# Designing a helical minibinder against a CopG family protein

A phenylalanine flanked by prolines stands out at this site, in a loop between helical stretches that offer both hydrophobic and charged side chains. The target is a ribbon-helix-helix protein of the CopG family from unclassified Candidatus Micrarchaeota, and the sequence may represent just one domain. All structures and effects described here come from modelling, and none has been checked by experiment.

Target sequence: MKDTTYIHLPGMVREKAEMLVDAGIYGNLSELIREAVRQYIEMQKISNIDLAVELYKREKVSLGRAAAIAGVPYDEMLSILYLRGVQPKFEPSSKKEAEKELETAKRLLQ

Starting binder, 68 residues: SNMTPEEKKRKREELKKIALGIVDDIQRGLDELNAGNLSEKTEEEIFKMIQALLQILFQIIIMIIALQ

Predicted starting complex, target first:
């Protein structure tokens, strides 16, 4: 049989959850709980993205580190910054930094 | 958007060709800097051009990503 997880719901929360099931908004309590967990996980990812964007704007982290904090690939982090109106800085201070940025661009175009 | 998957693919391919041309331009600029046979003022001008081209290149990359 599949693994079963048992969760205790406090009385007031349980009562409200059961009202949603009784109203037909969810098919059963298990379905409601699964959807709530899924939504919470999505909200947590959004919170990490907000943090990553703020740290990047404040120049506390590199673009690569911001992507790691947000839990997304580097190219997705680029899209997030663009959509948020944050211009990523590609202003190398040396030939070596410019070479590194060019190699990154080549990899993204692959 | 109103673009079909085929139109998006064609646009991505067009943008990729432009981006690869910019990659070549940046590489040529870096090769000139590494050769070391330029005045300091000329080297500064080439380096500023490379910085500008990198900015454009990454903007094109973002456009390609947005079309996926």
């Amino acid at each position: 049989m599949k693994d079963t997880t048992y969760i205790h719901l406090p009385g007031m929360v349980r009562e409200k959850a059961e009202m949603l099931v009784d109203a037909g908004i969810y098919g059963n309590l298990s379905e409601l709980i699964r959807e709530a967990v899924r939504q919470y996980i999505e909200m947590q990812k959004i919170s990490n993205i907000d943090l990553a964007v703020e740290l990047y704007k404040r120049e506390k982290v590199s673009l690569g580190r911001a992507a790691a904090i947000a839990g997304v690939p580097y190219d997705e982090m680029l899209s997030i910054l663009y959509l948020r109106g944050v211009q990523p800085k590609f202003e190398p201070s040396s030939k070596k930094e410019a070479e590194k940025e060019l190699e990154t661009a080549k990899r993204l175009l692959q | 958007s109103n673009m079909t998957p085929e139109e998006k693919k064609r646009k991505r391919e067009e943008l990729k060709k432009i981006a690869l041309g910019i990659v070549d331009d940046i590489q040529r600029g870096l090769d000139e800097l590494n050769a070391g046979n330029l005045s300091e003022k000329t080297e500064e001008e080439i380096f500023k051009m490379i910085q500008a081209l990198l900015q454009i290149l990454f903007q094109i990359i973002i456009m390609i990503i947005a079309l996926q």

The binder's helix 1 lies along the target's helix from Lys95 to Leu109. Helix 2 touches that helix too, along with the loop around Phe90 and the surface from Asp75 to Tyr82. Every replacement is in the binder, and each variant is compared with the parent sequence, meaning the best design so far.

## Around the Phe90 loop and Lys95

Glycine in place of Asn34, together with phenylalanine in place of Leu54, is predicted to be neutral. On helix 1, position 34 loses its hydrogen bonds to the target's Lys95 and Glu99. On helix 2, the new ring keeps leucine's contacts with Pro92, Ala98 and Glu101 and adds Leu102. Either both changes are tolerated or they offset each other.

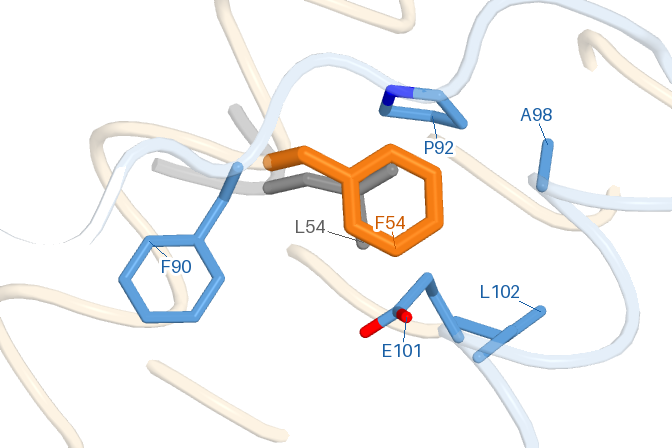
Phenylalanine in place of Leu54 near Phe90, Pro92, Ala98 and Leu102, with the old side chain gray, the new one orange and target residues blue. Only one of the repeated predictions is pictured each time, with dashes for its possible hydrogen bonds; some don't hold up in repeat predictions, and the text doesn't count them.

Methionine in place of Phe47, on helix 2, is also predicted to be neutral. Packing shifts from the target's Ser93 and Ser94 to Ser94 and Lys95, suggesting that a flexible nonpolar chain can cover this end of the loop about as well as a ring.

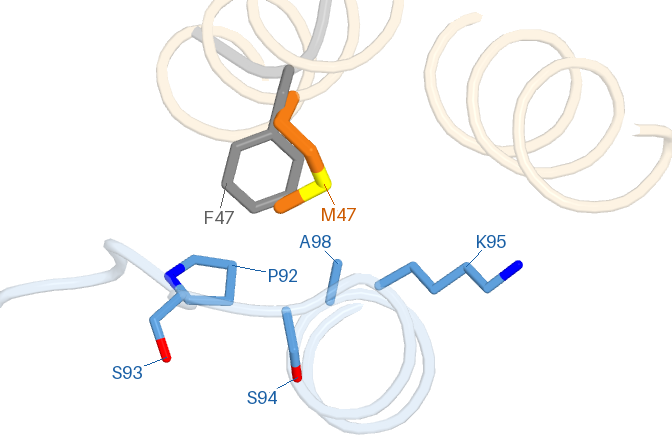
Methionine in place of Phe47, with target residues Pro92 to Lys95 and Ala98.

With tyrosine in place of Leu33 on helix 1, the predicted effect is neutral. Both residues rest against the target's Lys95, and the larger ring finds no additional partner.

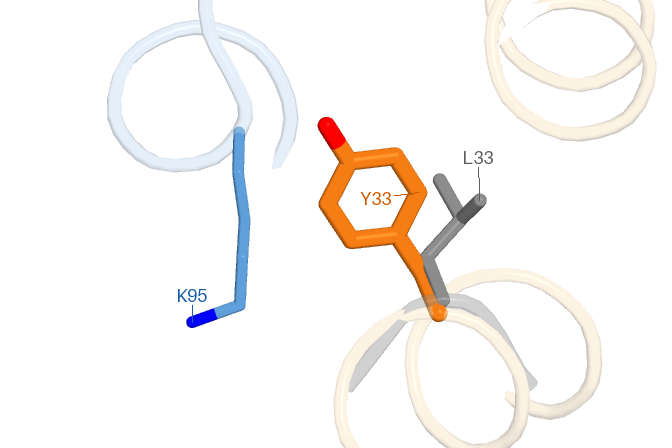
Tyrosine in place of Leu33 beside the target's Lys95.

## The Tyr82 surface and the Lys106 edge

Valine in place of Ile62 is predicted to make little difference. This helix 2 position still packs against the target's Leu78 and Tyr82, so a slightly shorter branched side chain appears sufficient.

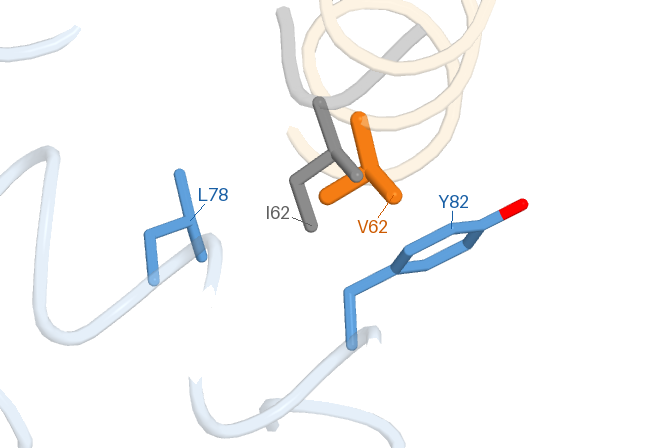
Valine in place of Ile62, with the target's Leu78 and Tyr82.

Leucine in place of Ala66 is predicted to be beneficial. Alanine, near the end of helix 2, makes no consistent target contact, whereas leucine reaches Ser79 and Tyr82. Covering part of the tyrosine ring plausibly extends the hydrophobic interface. This variant becomes the parent sequence.

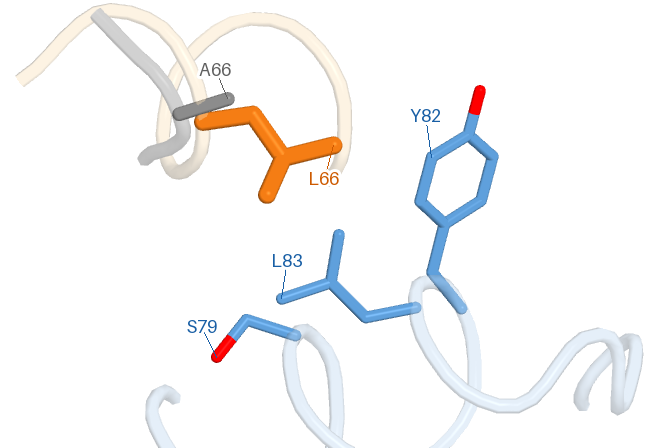
Leucine in place of Ala66, with the target's Ser79, Tyr82 and Leu83.

Aspartate in place of Ala19 and glutamate in place of Gln27, both on helix 1, are together predicted to be neutral. Position 19 stays against the target's Leu109, while position 27 trades packing on Leu102 for a salt bridge with Lys106. Exposed ion pairs compete with water, which may explain the lack of gain, although the aspartate could also mask one.

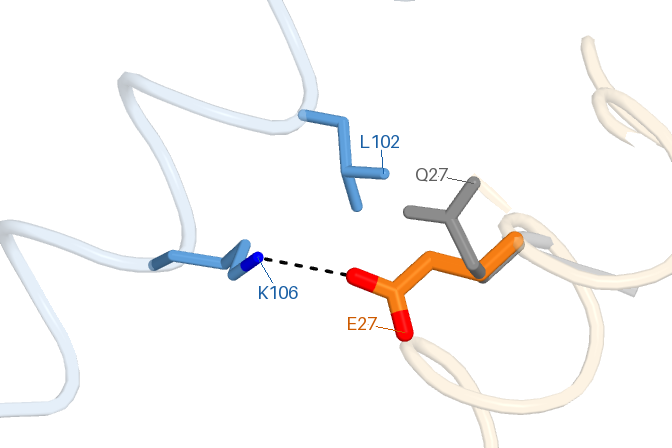
Glutamate in place of Gln27 near the target's Leu102 and Lys106.

Glutamate in place of the newly introduced Leu66 is predicted to be deleterious. It still touches the target's Tyr82 but loses Ser79, and the binder's Gln55 loses its hydrogen bond to the Pro88 backbone. A carboxylate is probably a poor substitute for a nonpolar group against this ring. Leucine stays.

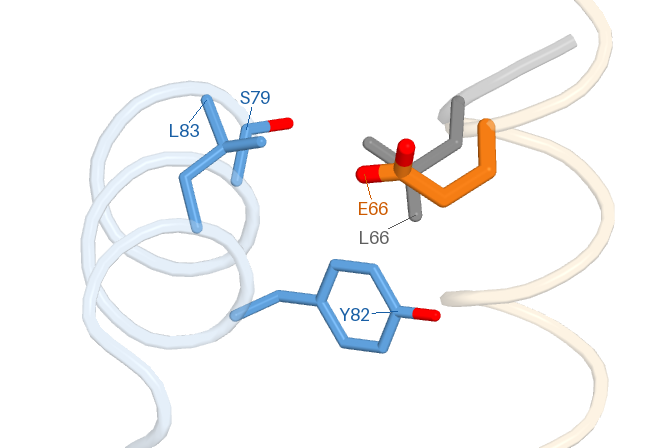
Glutamate in place of Leu66, with the target's Ser79, Tyr82 and Leu83.

## The Lys95 and Glu99 face

Aspartate in place of Asn34 has a neutral predicted effect. The hydrogen bond to the target's Lys95 becomes a salt bridge, but the new charge also lies close to Glu99. Attraction and repulsion may cancel.

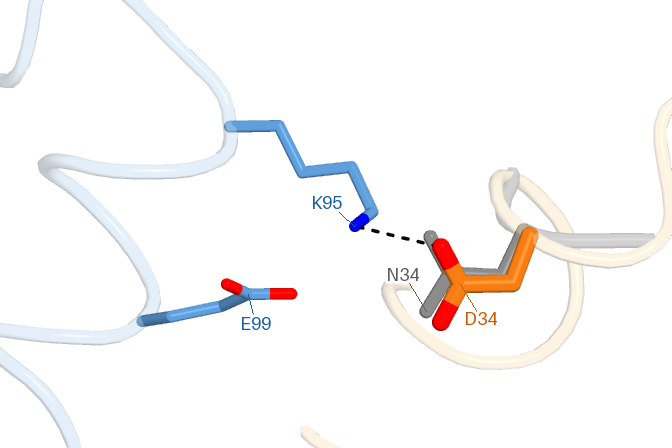
Aspartate in place of Asn34, with the target's Lys95 and Glu99.

For phenylalanine in place of Leu30, the prediction is again neutral. Leucine on helix 1 touches the target's Glu99, and the ring spreads further, onto Lys95, Ala98 and Leu102. Meanwhile the binder's Gln27 and Leu33 lose their contacts with Leu102 and Lys95, so the ring may simply take over its neighbours' work.

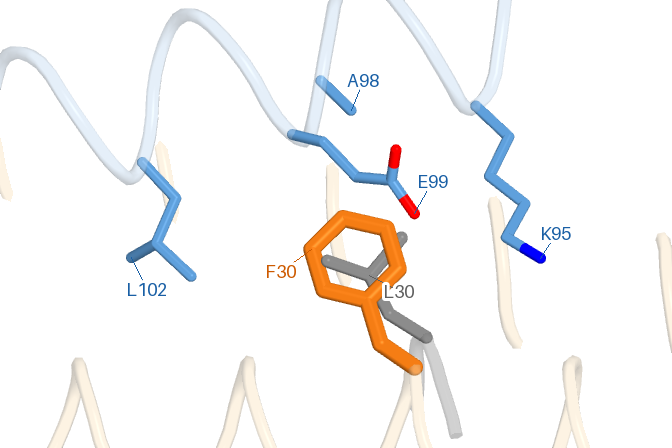
Phenylalanine in place of Leu30, with the target's Lys95, Ala98, Glu99 and Leu102.

## Along the loop from Gln87 to Ser94

Leucine in place of Phe58, on helix 2, is predicted to be beneficial. The phenylalanine packs against the target's Phe90, Glu101, Thr104 and Ala105. Leucine keeps Phe90 but otherwise faces Leu78, Pro88 and Lys89. The binder's Leu54 also gains Phe90 and Leu102, and its Gln59 forms a hydrogen bond to Gln87. The smaller side chain seems to let the helix and loop fit together more closely, and it is carried into the parent sequence.

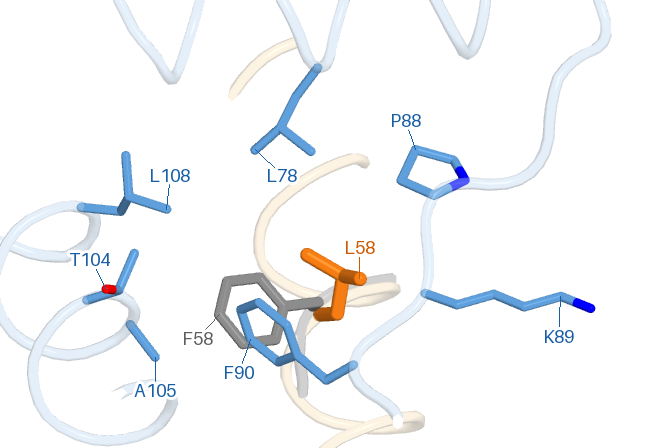
Leucine in place of Phe58, with target residues including Leu78, Pro88, Lys89, Phe90 and Ala105.

Combining isoleucine in place of Val23 with histidine in place of Phe47 is predicted to be deleterious. Position 23, on helix 1, keeps the target's Leu102 and Lys106. Histidine retains Ser93 and Ser94 but exchanges packing on Pro92 for a hydrogen bond to its backbone. Lost nonpolar coverage or crowding by isoleucine could be responsible, and this variant cannot separate them.

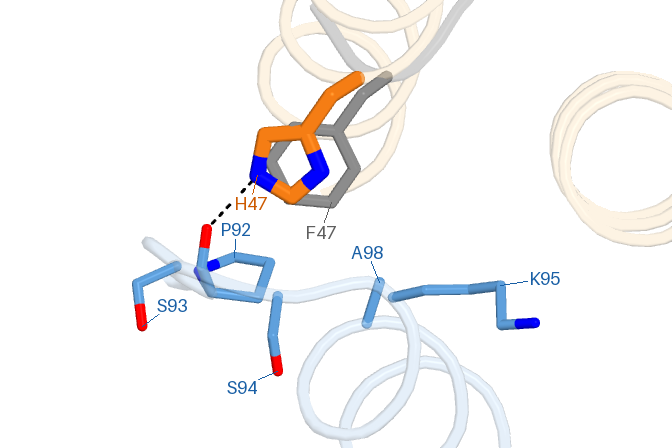
Histidine in place of Phe47, with target residues Pro92 to Lys95 and Ala98.

Arginine in place of Leu54 is predicted to be strongly deleterious. Leucine nestles among the target's Phe90, Pro92, Ala98, Glu101 and Leu102. With arginine the complex cannot be modelled reliably, so its contacts are unknown. A long, charged side chain presumably suits this largely nonpolar pocket poorly, despite the nearby glutamate.

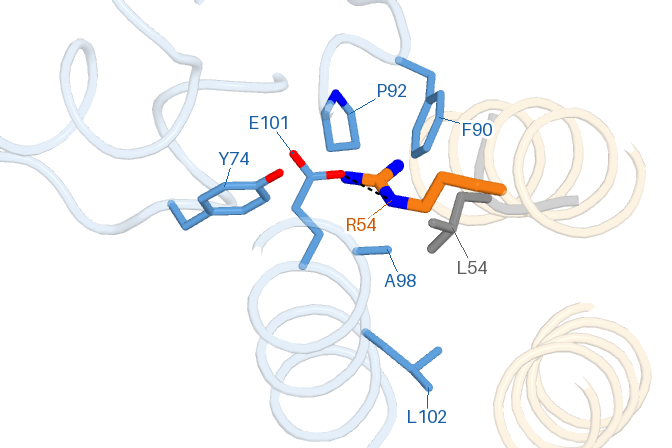
Arginine in place of Leu54, with target residues including Phe90, Pro92, Ala98 and Glu101.

## The rims near Lys95 and Gln87

Glutamate in place of Leu33 is predicted to be neutral. It still packs against the target's Lys95 and adds a hydrogen bond involving the backbone, but forms no salt bridge. Given the similar result with tyrosine, this position looks permissive.

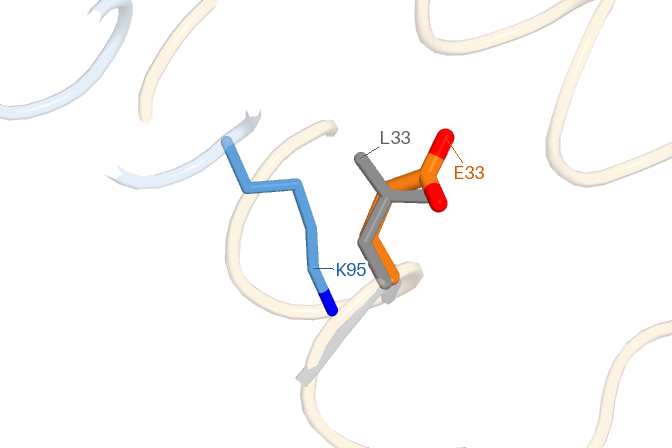
Glutamate in place of Leu33 beside the target's Lys95.

When glutamate in place of Leu33 is paired with aspartate in place of Gln59, the variant is predicted to be beneficial. Position 33 remains against the target's Lys95, and aspartate on helix 2 keeps the hydrogen bond to Gln87. Since glutamate alone is neutral, the gain probably depends on aspartate, by itself or in combination. A charged acceptor might make a better hydrogen bond, but the contacts alone do not explain the result. Both replacements enter the parent sequence.

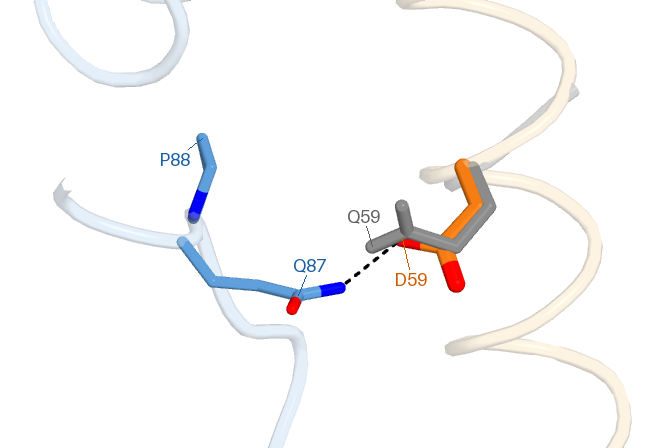
Aspartate in place of Gln59 near the target's Gln87 and Pro88.

Lysine in place of Ala35 leaves the prediction essentially unchanged. Neither residue makes a lasting target contact from this spot on helix 1, and only the neighbouring contacts with the target's Lys95 are reshuffled.

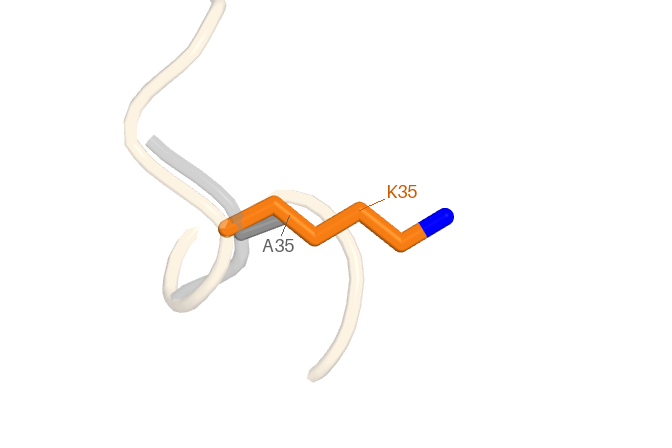
Lysine in place of Ala35, with no target residue close enough to be drawn.

## The hydrophobic face of helix 2

Glutamine in place of Leu54 is predicted to be strongly deleterious. It retains the target's Phe90 and Ala98 and hydrogen bonds to the Ala98 backbone, but gives up Pro92, Glu101 and Leu102. The polar bond apparently cannot repay the lost packing, so removing arginine's charge is not enough to suit this pocket.

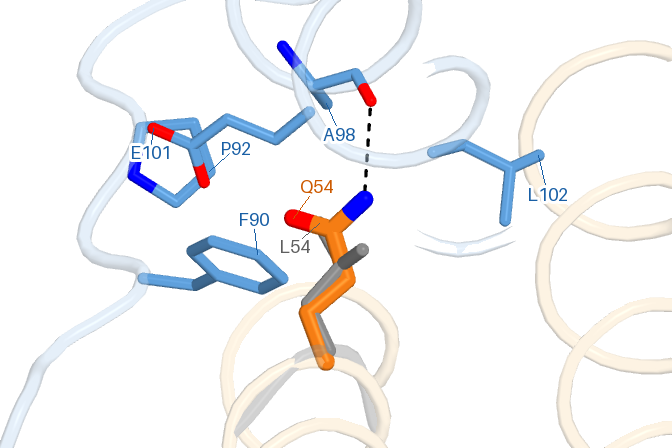
Glutamine in place of Leu54, with the target's Phe90, Pro92, Ala98, Glu101 and Leu102.

Valine in place of Ile61 plus glycine in place of Ile62 gives a strongly deleterious prediction. Valine keeps the target's Leu108 and Leu109 but loses Ala105. Glycine loses Leu78 and Pro88 and only grazes Tyr82, while the binder's Leu54 loses much of its packing. Glycine is the likelier cause, since it removes a side chain and tends to destabilize helices, but neither replacement is tested alone.

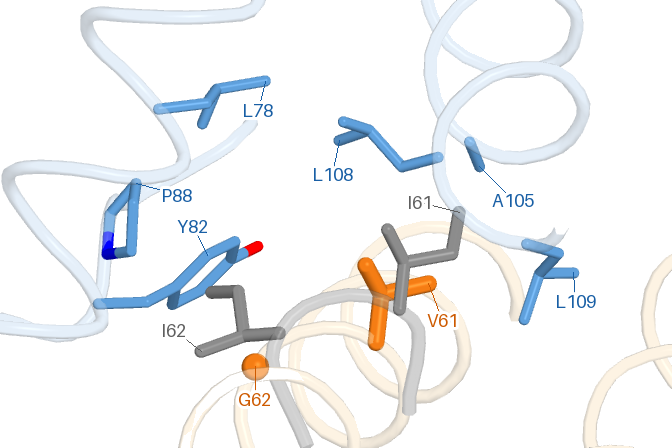
Valine in place of Ile61 and glycine in place of Ile62, with target residues including Leu78, Tyr82, Ala105 and Leu109.

Tyrosine in place of Ile65 is predicted to be highly deleterious. Isoleucine packs against the target's Asp75 and Leu78, while tyrosine keeps only Asp75. The long ring probably cannot fit where the compact branched chain meets Leu78.

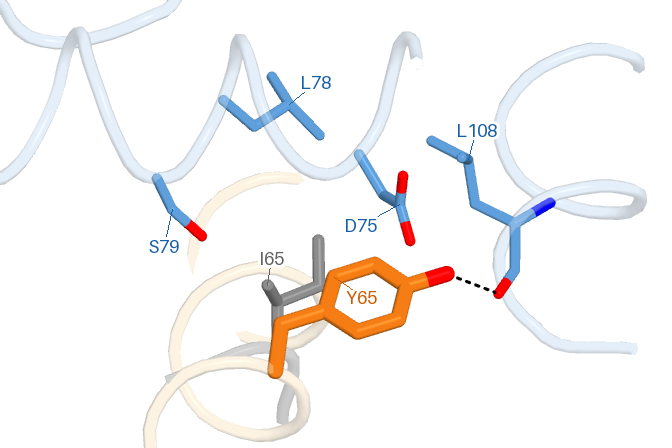
Tyrosine in place of Ile65, with the target's Asp75, Leu78, Ser79 and Leu108.

With tryptophan in place of Leu54, the predicted effect is strongly deleterious. The indole touches the target's Phe90, Glu101 and Leu102 but loses Pro92 and Ala98. Further away, the binder's Phe47 leaves Ser93 and Ser94, and its Lys16 loses a hydrogen bond to the Leu109 backbone. This suggests that excess bulk shifts the binder. Phenylalanine is tolerated here, though in a paired variant of an earlier parent sequence.

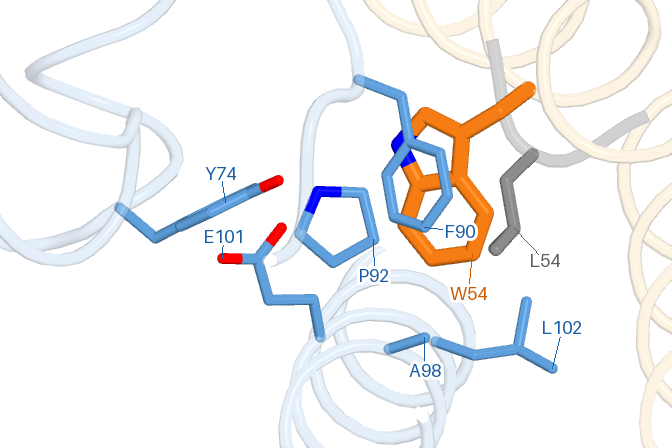
Tryptophan in place of Leu54, with target residues including Phe90, Pro92, Ala98 and Leu102.

## The complete interface

The best design carries glutamate in place of Leu33, leucine in place of Phe58, aspartate in place of Gln59 and leucine in place of Ala66. It is predicted to be far better than the starting binder, and its interface is modelled with confidence.

Final sequence: SNMTPEEKKRKREELKKIALGIVDDIQRGLDEENAGNLSEKTEEEIFKMIQALLQILLDIIIMIILLQ

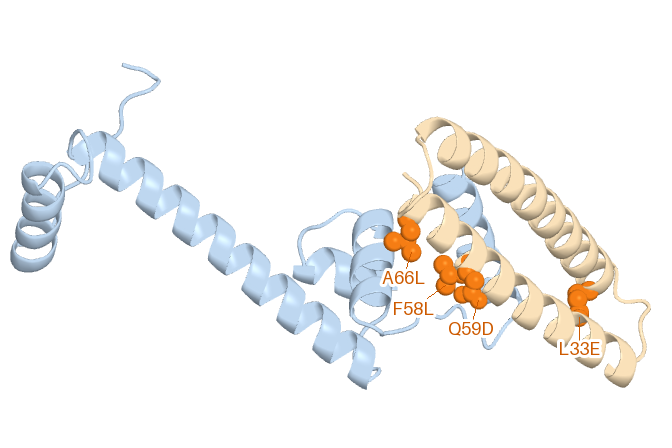
The whole final complex, with the target pale blue, the binder pale orange and side chains that differ from the start as orange spheres.

The predictions favor a binder whose helix 2 presents a row of medium-sized aliphatic side chains. Leu54 fills the pocket by the target's Phe90, Pro92 and Leu102, and Leu58 fits against the loop and Leu78. Ile61 covers Ala105, Leu108 and Leu109, isoleucine or valine at 62 meets Leu78 and Tyr82, and Ile65 lies against Asp75 and Leu78. Leu66 extends the row to Tyr82 and Leu83.

Along the loop, the favored design has a nonpolar residue at 47, hydrogen bonds from Gln51 and Gln55 to the target's backbone, and aspartate at 59 facing Gln87. Helix 1 supplies packing against the target's Leu102 and Leu109, while its positions near Lys95 tolerate varied chemistry. Adding salt bridges to Lys95 or Lys106 brings no evident predicted gain.

The models argue against charged, polar or very bulky residues at binder position 54, tyrosine at 65, glutamate at 66, and trimming 61 and 62 together. The combination of isoleucine at 23 and histidine at 47 is also disfavored.